The target is a DUF4402 domain-containing protein from an unclassified Massilia.

Target sequence: MSARRCHAFRAAGTIVLAALALLGQHQAHAQQVVLTPGSNLDFGSFVVTGAGTITLLPNGDRTSSGGVILLNSSPVHAGSVNVRRNNSGRDRGAIVTLPPNGGARLSSGAGSMVLNAINSNPPSLASLPTSNDTNLSIGATLVVAPNQPAGRYTGTFNVNVTLIQN

Starting minibinder sequence: MEKKTYVFRMGARNYQAGLADVVERAIAAGKTYEEVQAAADEEYKKRYPGELDFTEPPGTIEEQ

The two are predicted to dock like this:
Amino acid sequence: MSARRCHAFRAAGTIVLAALALLGQHQAHAQQVVLTPGSNLDFGSFVVTGAGTITLLPNGDRTSSGGVILLNSSPVHAGSVNVRRNNSGRDRGAIVTLPPNGGARLSSGAGSMVLNAINSNPPSLASLPTSNDTNLSIGATLVVAPNQPAGRYTGTFNVNVTLIQN
Amino acid sequence: MEKKTYVFRMGARNYQAGLADVVERAIAAGKTYEEVQAAADEEYKKRYPGELDFTEPPGTIEEQ
């Protein structure tokens, strides 16, 4: 045990040093933006008696259509991610790219729902200042089937932030 | 032009509460949307007295 721990510690130390060197190289050459998670995109709870939609705006406002009854006792949040420059380099713009309609789904064991009209505020980033954070808020529209099974629906989708040269 | 893309995997969720019977009875009784919503919301609070546990992790960050 002791000899193995000493060897494992040295091997772990060697692996950590090699990993830190690789991460340092990666961060020194590649990473200029830090993305920090905020809230998940949480449509809250609702009841289905027929087909409809739930629209959640980037400002957090939630509305429904059709046979969807929204429940007020559940938490609701626009999605969010904080976008920050990792260095004091030049200001650069960025493009926000979100899935097209039909490109993302939330699933439960018995069913799924499509996310449409996924959108952000701001819709693009004219400048990413090195001294300030920028909060990117995400909304979308859920499409609800007439016989949508009860349960928890979860999923993920990509939010792409692409730096461009000034 | 150099492009650098950072990918954040946004988590999303919702809960279909399965209270259609409560809503349908309220509609049949001629209640307004707000009254239907209040009836369903009261039943929701009875059945789920605590916070729903959404164990989905925060988004992940990828670089391309």
């Amino acid at each position: 045990m002791s000899a193995r721990r000493c060897h494992a510690f040295r091997a772990a130390g060697t692996i950590v040093l090699a990993a830190l060197a690789l991460l340092g190289q990666h961060q020194a050459h590649a990473q200029q933006v830090v993305l920090t998670p905020g809230s998940n995109l949480d449509f809250g709870s609702f009841v289905v008696t027929g087909a409809g939609t739930i629209t959640l705006l980037p400002n957090g406002d939630r509305t429904s259509s059709g046979g969807v009854i929204l429940l007020n006792s559940s938490p609701v949040h626009a999605g969010s991610v904080n976008v920050r420059r990792n260095n004091s380099g030049r200001d650069r713009g960025a493009i926000v790219t979100l899935p097209p309609n039909g490109g993302a789904r939330l699933s439960s064991g018995a069913g799924s729902m499509v996310l449409n009209a996924i959108n952000s505020n701001p819709p693009s980033l004219a400048s990413l200042p090195t001294s300030n954070d920028t909060n990117l808020s995400i909304g979308a529209t859920l499409v609800v089937a007439p016989n949508q099974p009860a349960g928890r629906y979860t999923g993920t989708f990509n939010v792409n932030v692409t730096l461009i040269q000034n | 032009m150099e492009k650098k893309t950072y990918v954040f995997r946004m988590g999303a969720r919702n809960y279909q509460a399965g209270l259609a019977d409560v809503v349908e009875r309220a509609i049949a009784a001629g209640k307004t949307y707000e009254e239907v919503q209040a009836a369903a919301d009261e039943e929701y609070k009875k059945r789920y007295p605590g916070e729903l546990d959404f164990t989905e992790p925060p988004g992940t960050i990828e670089e391309q």

All structures and effects on binding described here are computed predictions, not measurements.

## Variant 1

With binder tyrosine 6 changed to phenylalanine, the predicted interaction is preserved. This first-strand residue loses its hydrogen bond to the backbone of target Gln32 and its contact with Gln31, but still packs against Val33, Leu35 and Leu163. The ring seems to matter more than its hydroxyl. The starting design is retained.

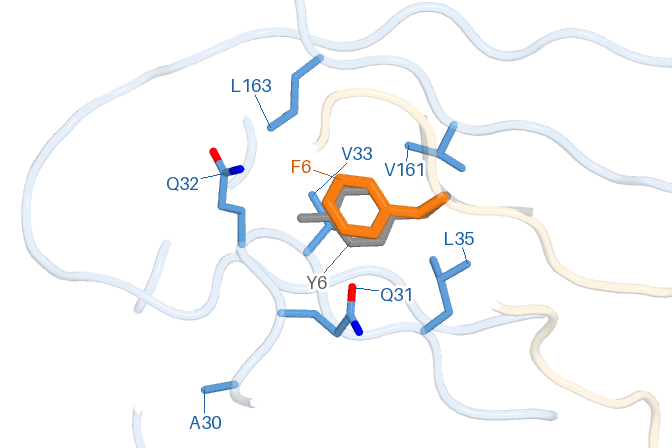
Tyrosine 6 to phenylalanine near target Gln32, Val33, Leu35 and Leu163, with the old side chain gray, the new one orange and target residues blue. Dashes in these pictures mark polar contacts in a single prediction; the text goes by what most predictions agree on, which may be fewer bonds.

## Variant 2

The tyrosine 44 to phenylalanine variant is predicted to perform better than the starting design. On the binder's second helix, the ring gives up a hydrogen bond to target Ser45 but stays against Ser45, Leu71, Ser73 and Ser74. That bond may not repay the cost of removing water from the hydroxyl. This becomes the best design so far.

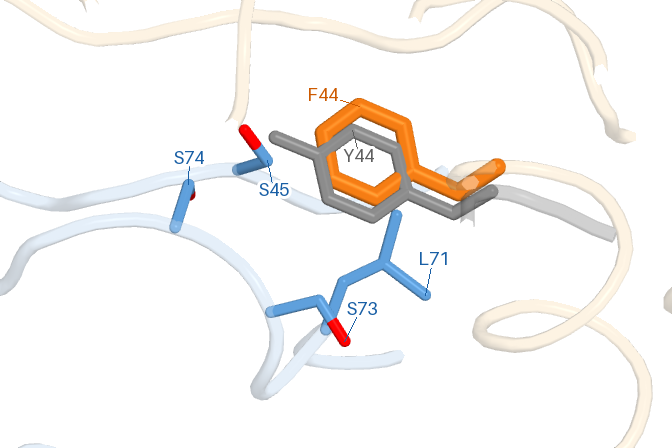
Tyrosine 44 to phenylalanine beside target Ser45, Leu71, Ser73 and Ser74.

## Variant 3

The binder is modified by alanine 17 to glutamine and alanine 40 to aspartate, and its predicted affinity falls sharply. Previously, loop residue Ala17 made a backbone hydrogen bond with target Phe46, and Ala40, on the second helix, grazed target Val47 and Leu71. The variant cannot be placed reliably, so its contacts are unknown. Both replacements are dropped.

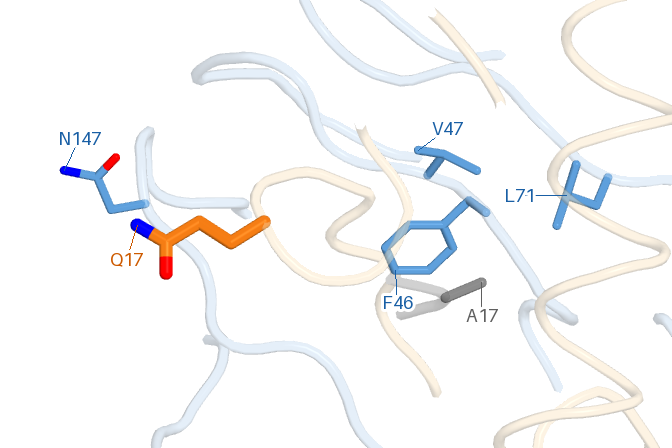
Alanine 17 to glutamine near target Phe46 and Val47, with the variant laid onto the earlier pose.

## Variant 4

Carrying alanine 40 to proline, the modelled complex appears far less stable than the best design so far. Proline packs against target Leu71, but it lacks a backbone amide hydrogen and may distort the helix. It is not kept.

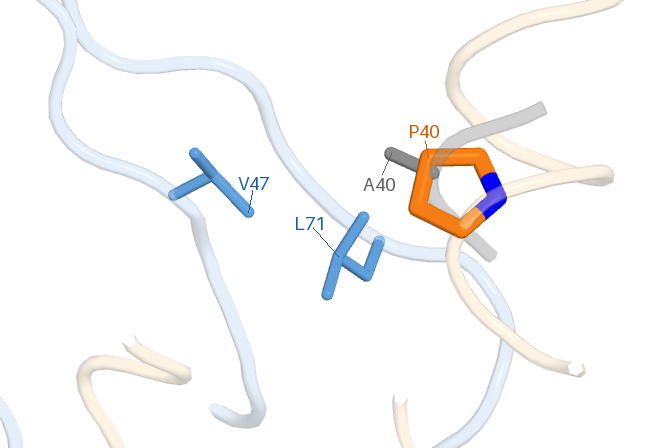
Alanine 40 to proline beside target Val47 and Leu71.

## Variant 5

In the arginine 13 to lysine variant, the predicted interaction is weakened. This binder loop residue keeps its backbone hydrogen bonds to target Leu41 and Phe43, but loses both a salt bridge with Asp42 and its proximity to the like-charged Arg152. These opposing changes leave the cause uncertain. Arginine is retained.

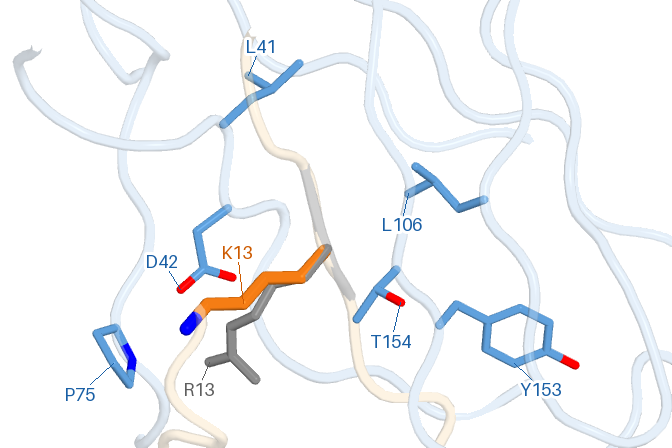
Arginine 13 to lysine near target Leu41 and Asp42.

## Variant 6

The variant combining arginine 9 to methionine with phenylalanine 44 to methionine is predicted to perform worse than the best design so far. First-strand position 9 still contacts target Thr156, whereas position 44 keeps only Leu71 and loses the neighbouring serines. A flexible chain may cover this surface less well than a ring, although the two effects cannot be separated. Neither replacement is kept.

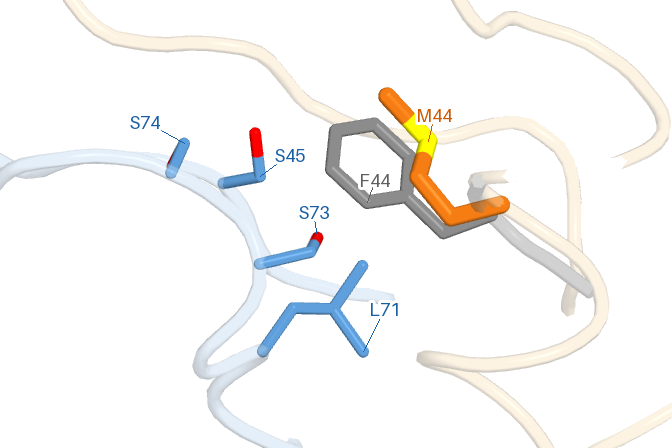
Phenylalanine 44 to methionine beside target Ser45, Leu71, Ser73 and Ser74.

## Variant 7

With glutamine 16 to tyrosine and alanine 20 to valine, predicted affinity holds steady. Second-strand Gln16 packed against target Phe46, Val48, Met113 and Ala150 and hydrogen bonded to the backbones of Gln148 and Gly151. Tyrosine instead contacts Leu71 and hydrogen bonds to Ser45, which may compensate. Position 20, on the first helix, remains peripheral. The best design so far stands.

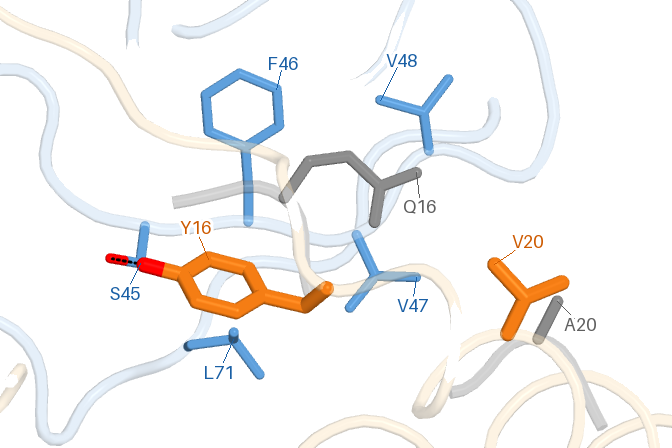
Glutamine 16 to tyrosine and alanine 20 to valine near target Ser45, Phe46, Val47 and Leu71, with the old binder laid onto the new pose.

## Variant 8

Carrying tyrosine 6 to phenylalanine and isoleucine 61 to valine, the modelled complex appears about as stable as the best design so far. Phe6 again keeps its hydrophobic packing without the bond to target Gln32. On the third strand, the shorter Val61 reaches target Leu35 but no longer Pro37. Both losses seem tolerable, but neither replacement is adopted.

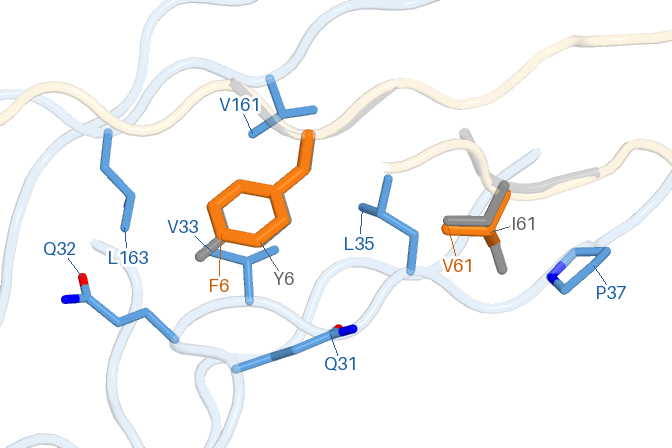
Tyrosine 6 to phenylalanine and isoleucine 61 to valine near target Val33, Leu35, Pro37 and Leu163.

## Variant 9

With tyrosine 15 to methionine and alanine 40 to aspartate, the predicted interaction is greatly weakened. Second-strand Met15 keeps the tyrosine's backbone bonds and its packing against target Ser45, Gly151 and Arg152. Asp40 presses a charge against hydrophobic target Val47, making it the likelier cause, though it is not tested alone. The pair is discarded.

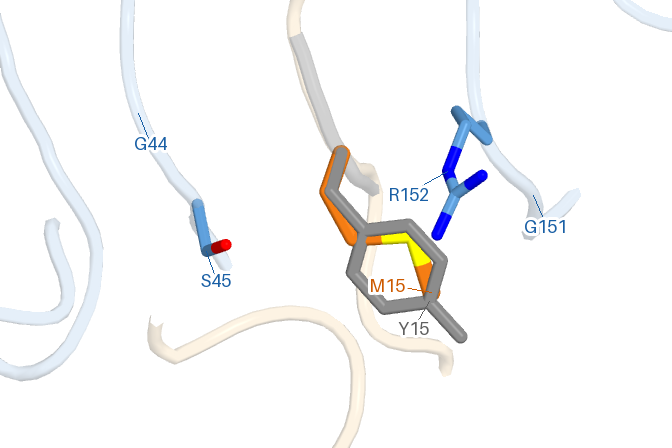
Tyrosine 15 to methionine beside target Gly44, Ser45, Gly151 and Arg152.

## Variant 10

The alanine 40 to valine variant is predicted to perform far worse than the best design so far. Valine packs against target Val47 and Leu71, which alanine only brushed, while binder Phe44 loses contact with target Ser45. Together with the proline and aspartate results, this suggests a helical site with little room beyond a methyl group. Alanine stays.

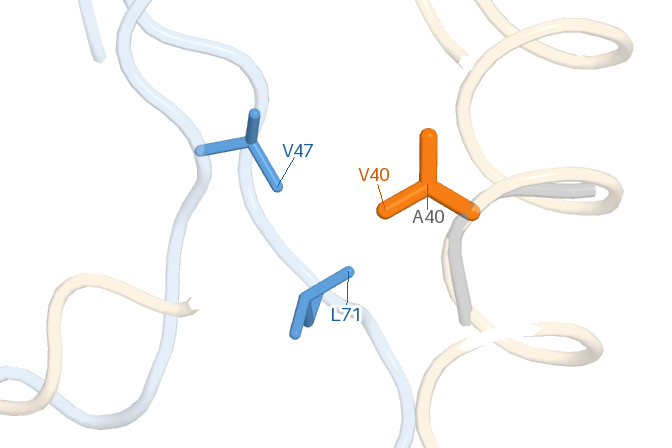
Valine replacing alanine 40 next to target Val47 and Leu71.

## Variant 11

The binder is modified by aspartate 41 to leucine and glutamate 51 to leucine, and its predicted affinity drops steeply. Asp41, on the second helix, hydrogen bonded to the backbone of target Asn72 and to Ser73, whereas leucine merely rests against Ser73. Loop position 51 loses its salt bridge with target Arg152, and the pose shifts. Either polar loss could be responsible, and both replacements are dropped.

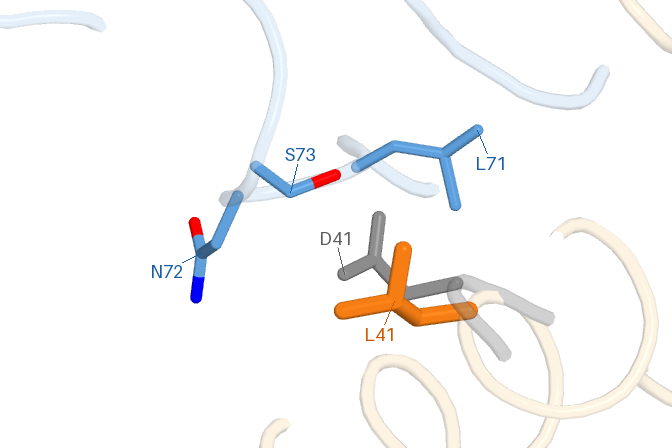
Aspartate 41 to leucine beside target Leu71, Asn72 and Ser73.

## Variant 12

Carrying asparagine 14 to glutamine and valine 23 to lysine, the modelled complex appears much less stable than the best design so far. Second-strand position 14 leaves target Met113, Leu142 and Tyr153 for Val48, Ala150 and Gly151, the former partners of binder Gln16, suggesting a slipped strand. On the first helix, Lys23 gains a hydrogen bond to target Thr49 but loses Val47. The contributions are unresolved, and neither replacement is kept.

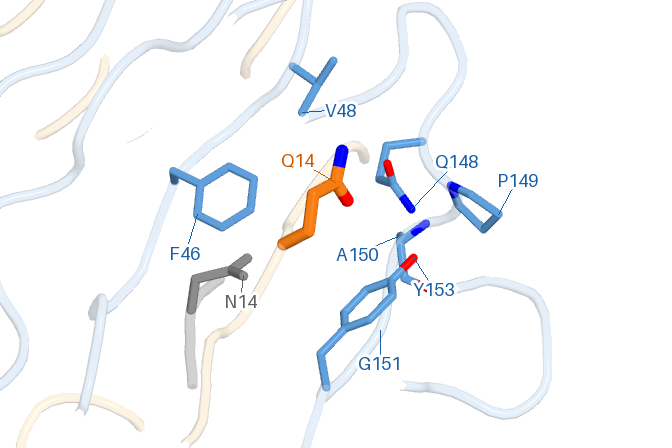
Asparagine 14 to glutamine near target Phe46, Val48, Gly151 and Tyr153, with the old binder laid onto the new pose.

## Variant 13

With arginine 9 to lysine and glutamate 51 to arginine, the predicted interaction is weakened. Lys9 keeps target Thr156 and adds a hydrogen bond to Asn158. Arg51 turns the salt bridge with target Arg152 into a meeting of like charges, a plausible but unisolated cause. The pair is not adopted.

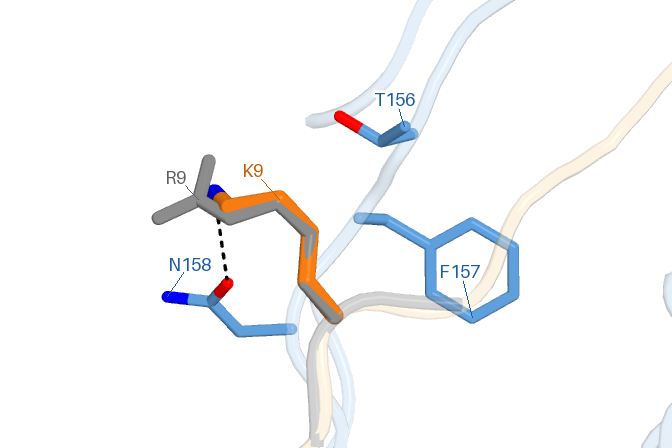
Arginine 9 to lysine beside target Thr156, Phe157 and Asn158.

## Variant 14

The glutamate 24 to aspartate variant is predicted to perform worse than the best design so far. Both side chains only skim target Thr49 from the first helix, so direct contacts do not explain the result. Aspartate's lower helix propensity may contribute. Glutamate stays.

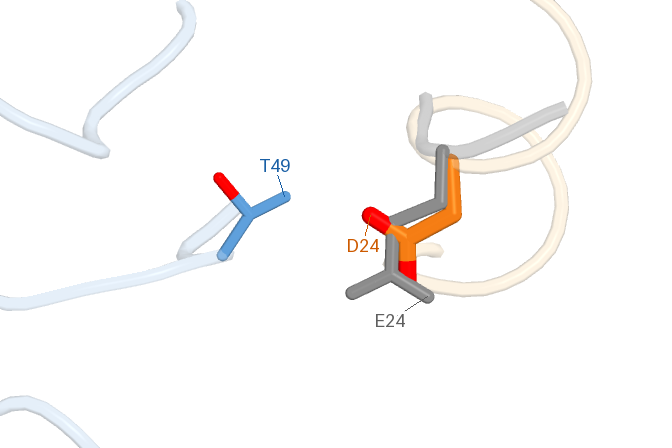
Glutamate 24 to aspartate near target Thr49.

## Variant 15

With arginine 13 to lysine and leucine 19 to tyrosine, predicted affinity falls markedly. Here Lys13 retains the salt bridge with target Asp42, and loop residue Tyr19 packs against target Val47 as leucine did. The decline exceeds that with lysine alone, hinting that the bulkier ring fits poorly, although the contacts do not show why. Both replacements are discarded.

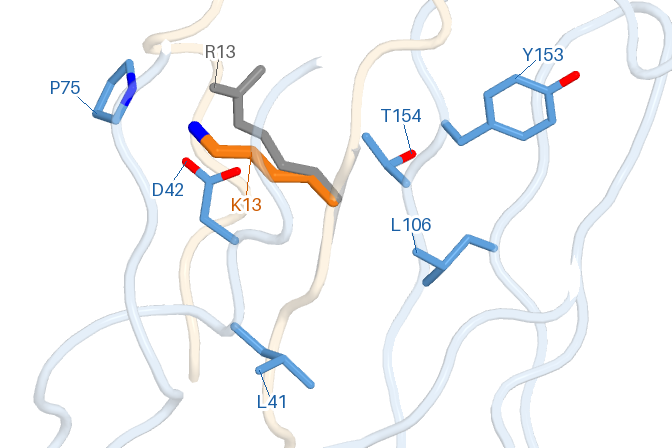
Arginine 13 to lysine near target Leu41, Asp42 and Tyr153.

## Variant 16

Carrying phenylalanine 8 to tyrosine and arginine 13 to proline, the modelled complex appears more stable than the best design so far. First-strand Tyr8 keeps the packing against target Pro37 and Val81. Pro13 retains the backbone bond to target Phe43, but gives up the bond to Leu41, the Asp42 salt bridge and the proximity to Arg152. Proline may stiffen the loop in a suitable shape, though neither replacement can be credited alone. Both are carried forward.

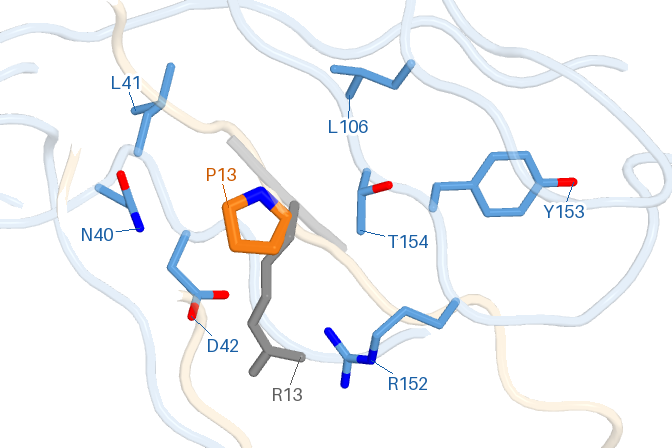
Arginine 13 to proline near target Leu41, Asp42 and Arg152.

## Final design and target preferences

The best design overall combines phenylalanine 8 to tyrosine, arginine 13 to proline and tyrosine 44 to phenylalanine. It is predicted to bind far better than the starting design, with a confidently modelled interface.

Final sequence: MEKKTYVYRMGAPNYQAGLADVVERAIAAGKTYEEVQAAADEEFKKRYPGELDFTEPPGTIEEQ

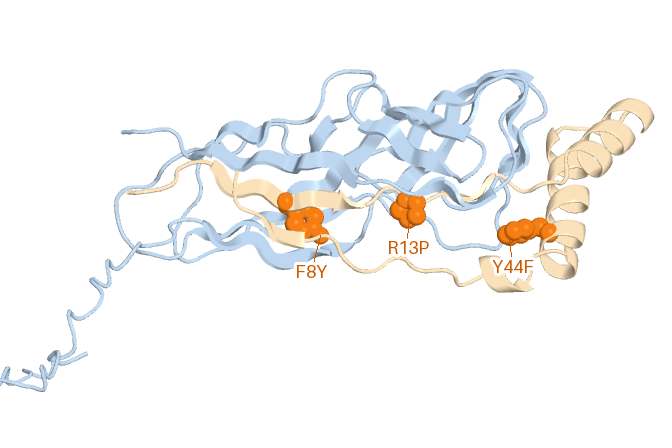
The final complex, with the target pale blue, the binder pale orange and the changed side chains as orange spheres.

The predictions favor a binder whose residues 4 to 17 pair through their backbone with target residues 41 to 46 and 151 to 163. Along this stretch, aromatic rings suit positions 6 and 8, Met10 lies against target Ile138, Phe157 and Val159, and Asn14 sits by target Phe46 and Leu142. Proline fits position 13 alongside Tyr8, so the salt bridge to target Asp42 appears dispensable, while positions 16, 20 and 61 tolerate some change.

Around target Val47 and residues 69 to 74, the predictions favor compact hydrophobic residues at binder positions 19 and 23, alanine at 40, a hydrogen-bonding aspartate at 41 and phenylalanine at 44. An acidic residue at 51 complements target Arg152. Of these, only positions 40 and 44 are tested singly. The predictions argue against lysine at 13, aspartate at 24 and, most consistently, side chains larger than alanine at 40.